The target is a TetR family transcriptional regulator C-terminal domain-containing protein from Actinomycetes.

Target sequence: MLAFAAHAIGRSAAARIAGHLHADLPGLERAQLMLEELLPLDEDRRVEVDVWLACRVRSRVDESLAELRGTGWAGERHICRLAVASCHDTPSPEIGKEFADAGMERQAARLHVFMDGLTLQTAAYSRNFTRRASAQSSVKSCAC

Starting nanobody, numbered sequentially along the chain: EVQLVESGGGLVQAGGSLRLSCVASGITSLGGTMAWYRQPPGNERDWVATILGGYPVSADSVKGRFTVSRDNAKNTLYLQMNSLEPEDTATYYCWDNSNQIWGQGTLVTVSS

The two are predicted to dock like this:
Amino acid sequence: MLAFAAHAIGRSAAARIAGHLHADLPGLERAQLMLEELLPLDEDRRVEVDVWLACRVRSRVDESLAELRGTGWAGERHICRLAVASCHDTPSPEIGKEFADAGMERQAARLHVFMDGLTLQTAAYSRNFTRRASAQSSVKSCAC
Amino acid sequence: EVQLVESGGGLVQAGGSLRLSCVASGITSLGGTMAWYRQPPGNERDWVATILGGYPVSADSVKGRFTVSRDNAKNTLYLQMNSLEPEDTATYYCWDNSNQIWGQGTLVTVSS
């Protein structure tokens, strides 16, 4: 059941992110909106994050989830690269490919680690409104 | 250099179907974010469908009728268009975010 739920969540998040990616928005605002779709910033997205975290933990001991873990990680990294590219108004590499600019690739990698940490902290401390507002501000700052 | 060439457009009756193709050349894969857009006569270009993170997704206006897919062996992005309506009449464009380029477009005309 986790794999089915994780794919349903992935499709839903991808649809929302695609809407932002293709919107006529300034690059920084586009990046922020795309990344915020991955954060537990409302009840629906909290449920998505909870399921995804559960899937991640289970995949350590359930071989049937190994492919989903890998494709999930690659998708998340790709969104981070899209966000960094949007902030710099530059082309994004293909999914699974790095930026040619090592500095931009380091920025995407740091952003991905930051997003994982932020997701865990905001999910674990969902009642702390200050942390949610800080999370949104930090995403904007960290993407650029 | 990357080039995108759309094909498969033409005249079709309302309720009919078409499959558009976008062949990419000068790239190693279609792993990046590629999308279909359309420009109705006298209007601006609108997003239609994209594959993001491995998930095909479509704009609300064509949801359930249009499906994007790809064939990596052929470096080709497809748009399957079903239940076509006259308001689907437009020039359809392929877009590659990775290289920030457009194809030349293919015209789809849906007659009532």

All structures and binding effects described here are computed predictions, not experimental measurements.

The first variant, G31N/T33S/Y55M, ranks lower than the starting design. In the binder's CDR1, Ser33 loses threonine's hydrogen bond to target His78, and Asn31 finds no lasting partner. In CDR2, Tyr55 lay against target Gly10, Arg11 and Ala14 and hydrogen-bonded to His7, whereas methionine retains only Arg11. Any of these losses could contribute.

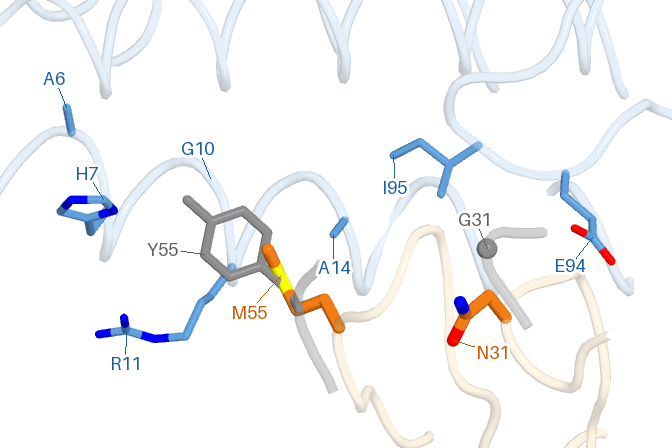
Y55M and G31N near target His7, Arg11 and Glu94, with old side chains gray, new ones orange and target residues blue. The close-ups each come from a single predicted structure, whose polar contacts are dashed; the text counts only contacts that most of the models share.

G32S/V57I is predicted to bind worse than the starting design. Ser32 turns a glancing contact into a hydrogen bond with the backbone of target Ile95, and Ile57 in CDR2 adds target Ala18 to valine's contacts. However, binder Leu52 loses target Ile79, a hydrophobic contact that may outweigh these gains.

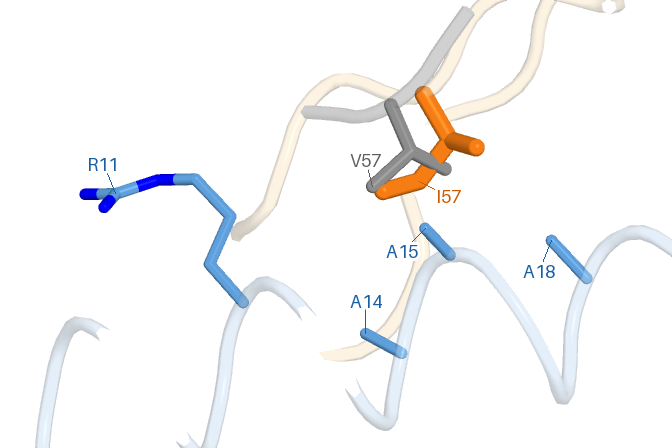
V57I beside target Ala14, Ala15 and Ala18.

The CDR1 variant G31R/T33Q/A35V is inferior by the score. Gln33 preserves the hydrogen bond to target His78, Arg31 adds a main-chain bond to target Ile95, and Val35 meets target His22 more fully than alanine did. Binder Leu52 again parts from target Ile79, but the contacts offer no other explanation.

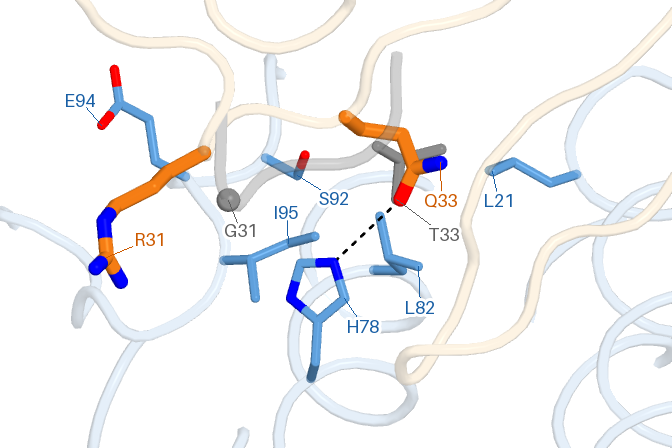
T33Q and G31R with target His78, Glu94 and Ile95.

G32S/Y55S ranks far lower than the starting design. The nanobody cannot be placed reliably on the target, so its new contacts are unknown. Removing the broad ring of Tyr55 from the target helix is a plausible cause, although Ser32 may share the responsibility.

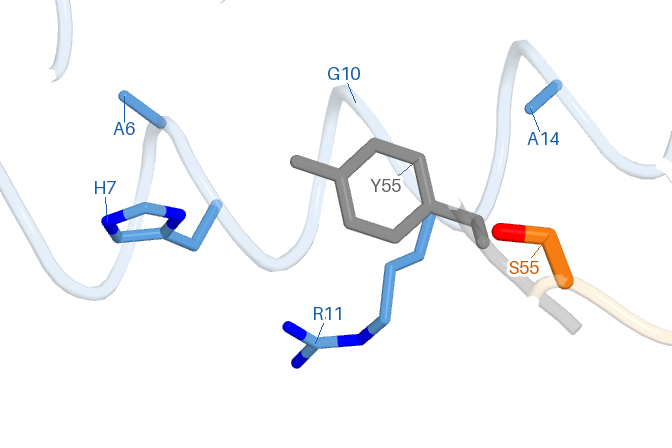
Y55S with target His7, Gly10, Arg11 and Ala14.

The single CDR3 substitution N97I is predicted to be deleterious. Asparagine only grazed target Leu21, Leu82, Pro91 and Ser92, while isoleucine settles against Leu21. This hydrophobic pairing looks reasonable, and the contacts do not explain the decline.

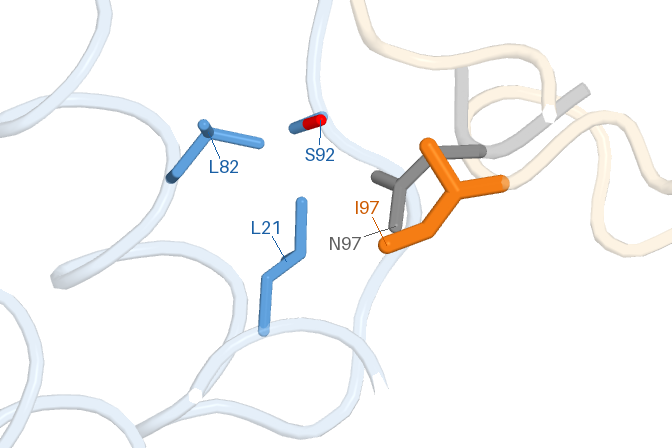
N97I among target Leu21, Leu82 and Ser92.

With G31L/G32S/L52I, the nanobody is predicted to bind much more weakly. Leu31 gains a main-chain bond to target Ile95, and Ser32 makes little contact. In CDR2, Ile52 keeps target Ala14, Ile17 and Ile79 but exchanges Ala18 for Leu82. The altered branching may fit poorly, or CDR1 may need the backbone freedom of its glycines.

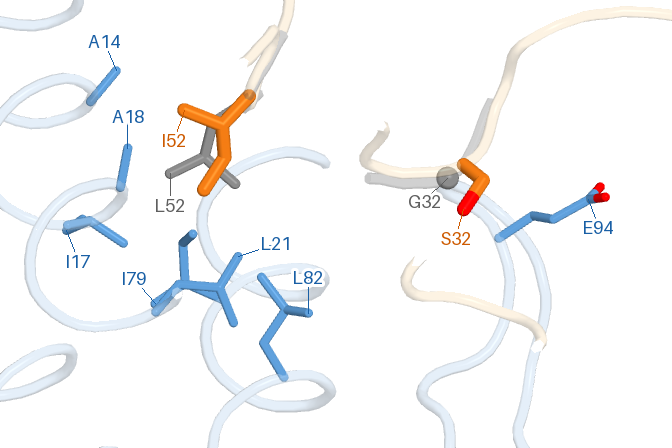
L52I and G32S near target Ala18, Ile79, Leu82 and Glu94.

T28L/Y55F/S98N is far inferior to the starting design by the score. Phe55 keeps the ring contacts but lacks the hydroxyl needed to bond to target His7. Asn98 in CDR3 loses serine's bond to the backbone of target Ser92, and Leu28 in CDR1 has no stable partner. The missing bonds may both matter, as may another loss of contact between binder Leu52 and target Ile79.

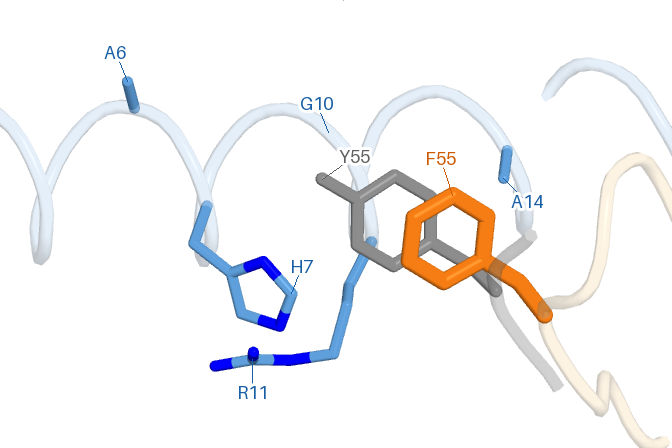
Y55F beside target His7, Gly10, Arg11 and Ala14.

Y55D alone ranks far lower, and no dependable model of the complex emerges. Aspartate might seem a natural partner for target Arg11, but a short, charged side chain probably cannot replace the surface that tyrosine spreads over the helix.

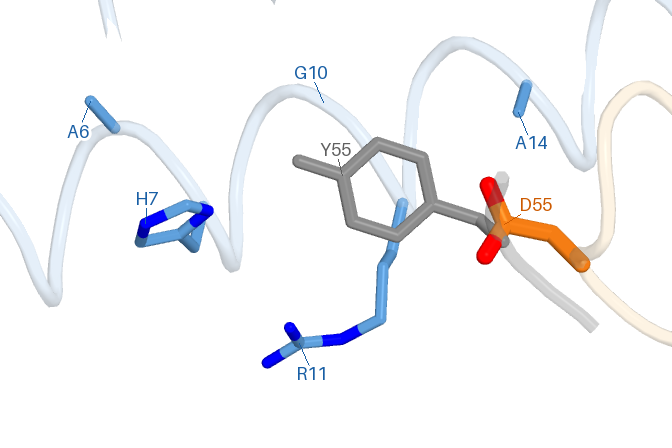
Y55D with target Arg11 and nearby His7, Gly10 and Ala14.

Y55Q is also predicted to be strongly deleterious. Glutamine still reaches target Arg11 and Ala14 but gives up Gly10 and the bond to His7. Together with the aspartate result, this suggests that polarity is no substitute for tyrosine's size and flat shape.

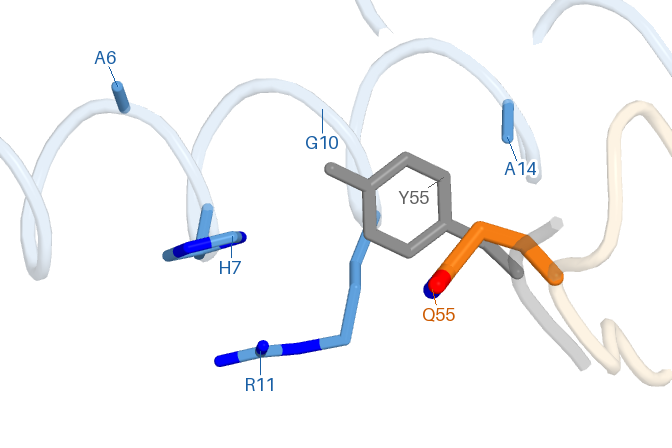
Y55Q alongside target His7, Gly10, Arg11 and Ala14.

G53L ranks higher than the starting design and becomes the running best. This CDR2 glycine only brushed target Ile95, whereas leucine rests against Gly75, His78 and Ile79 on a target helix, probably filling vacant space with nonpolar surface. Binder Leu52 lets go of target Ile79 here too, but its new neighbor takes over that contact. The gain comes despite binder Glu44 approaching the like-charged target Asp24.

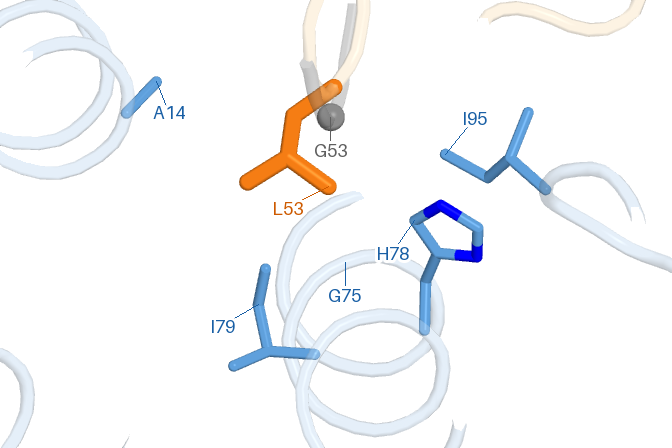
G53L with target Gly75, His78, Ile79 and Ile95.

Added to G53L, T33D/N97I/Q100R is predicted to bind more tightly, and all three substitutions are carried forward. Gln100 in CDR3 touched target Pro91; arginine keeps that contact, forms a salt bridge with Asp89 and bonds to the backbone of Thr90. Asp33 hydrogen-bonds to target His78, which Thr33 no longer did in the G53L design. Ile97 trades a bond to target Ser92 for contact with His22. Since N97I alone was unfavorable earlier, it either behaves differently here or is offset by its companions.

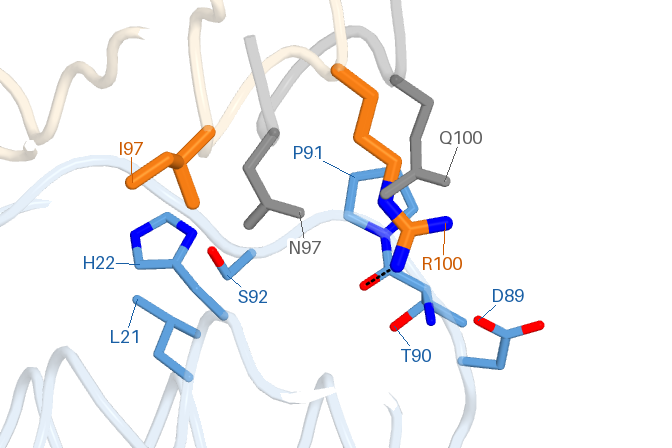
Q100R and N97I near target His22, Asp89, Thr90 and Pro91.

T50N/L53H/Y55H ranks far below the running best, and its position on the target is uncertain. Three CDR2 contacts are disturbed together: Thr50 bonded to target His22, while Leu53 and Tyr55 each covered helical surface. The more polar replacements may suit these patches poorly, but their effects cannot be separated.

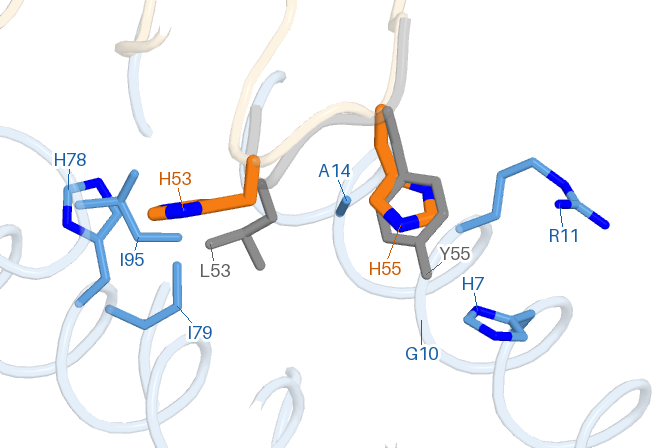
L53H and Y55H, laid onto the earlier design's pose, with target Arg11, Ala14, His78 and Ile79.

S29G/L53Y is predicted to be neutral, so the running best stands. Ser29 in CDR1 had little contact left to lose. Tyr53 keeps target Gly75 and His78, exchanges Ile79 for Ala74 and Ile95, and bonds to the backbones of Thr71 and Gly75. The site appears to accept a larger side chain, with no evident reward for the extra hydrogen bonds.

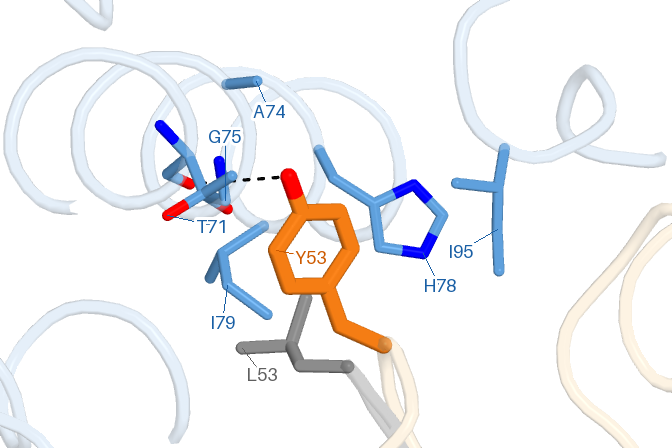
L53Y among target Thr71, Ala74, Gly75, His78 and Ile95.

V57T/R100Y ranks about level with the running best and is not kept. Thr57 holds target Ala15 but loses Ala18. Tyr100 lies along target Thr90 and Pro91 without arginine's salt bridge or backbone bond. New contacts, from binder Thr50 to target Ala18 and binder Leu53 to target Ile95, may compensate, and the salt bridge does not appear indispensable.

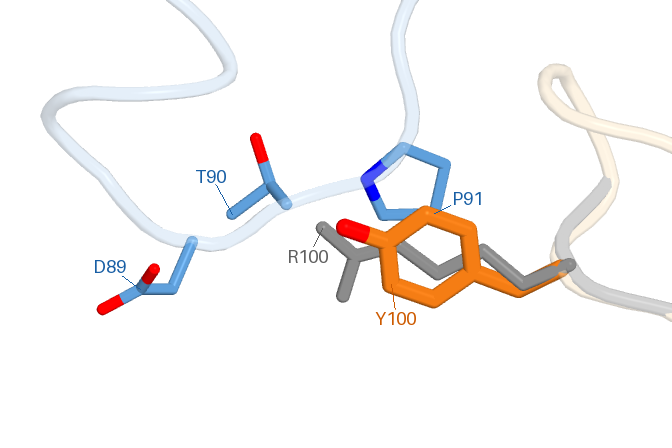
R100Y beside target Asp89, Thr90 and Pro91.

S98N/N99R is predicted to bind better, and both CDR3 substitutions are retained. Ser98 bonded to the backbone of target Ser92 and touched Glu94; asparagine extends this network with hydrogen bonds to both Ser92 and the backbone of Pro93. Arg99 turns a marginal contact with target Glu94 into a salt bridge. Neither substitution is tested alone, and Asn98 made no such bonds in T28L/Y55F/S98N, so its role probably depends on its neighbors.

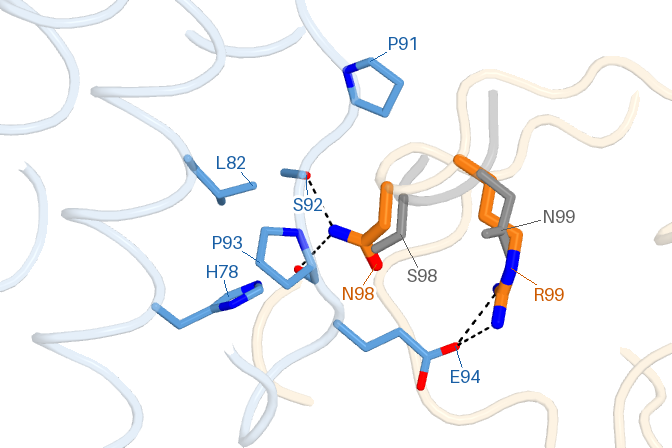
S98N and N99R with target Ser92, Pro93 and Glu94.

The best design overall is T33D/G53L/N97I/S98N/N99R/Q100R, which ranks far higher than the starting nanobody and has a confidently predicted interface.

Final sequence: EVQLVESGGGLVQAGGSLRLSCVASGITSLGGDMAWYRQPPGNERDWVATILLGYPVSADSVKGRFTVSRDNAKNTLYLQMNSLEPEDTATYYCWDINRRIWGQGTLVTVSS

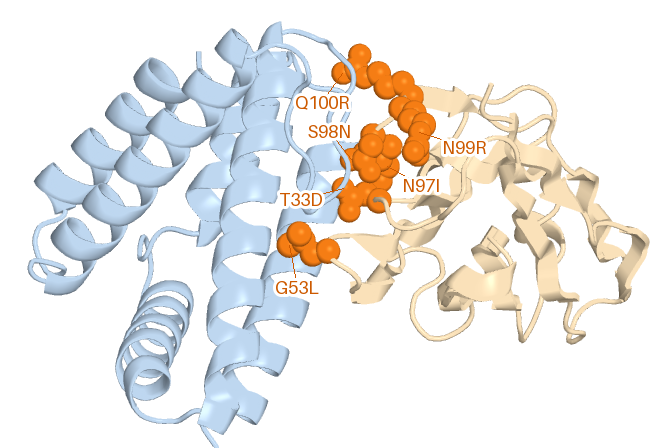
The whole final complex, with the target pale blue, the binder pale orange and side chains that differ from the start as orange spheres.

The predictions favor a binder that covers this target's helices with largely nonpolar side chains. In CDR2, that means tyrosine at 55 over target Gly10, Arg11 and Ala14, leucine at 52 against Ala14, Ile17 and Ala18, and a compact residue such as valine at 57 near Ala15. Position 53 benefits from bulk against target Gly75 and His78, with leucine preferred to glycine and tyrosine apparently tolerated. Hydrogen-bonding groups serve the target's histidines: binder Tyr37, Trp47 and Thr50 surround His22, and binder Asp33 meets His78.

Along the target loop from Asp89 to Glu94, the predictions favor a polar, positively charged CDR3, with Asn98 bonding to the backbone and arginines at 99 and 100 facing the acidic side chains. These preferences rest on combined substitutions, and tyrosine may also serve at 100. The clearest change to avoid is replacing binder Tyr55. Binder Gly31 and Gly32 are also best left alone, since every variant that alters them ranks lower, although always in company with other substitutions.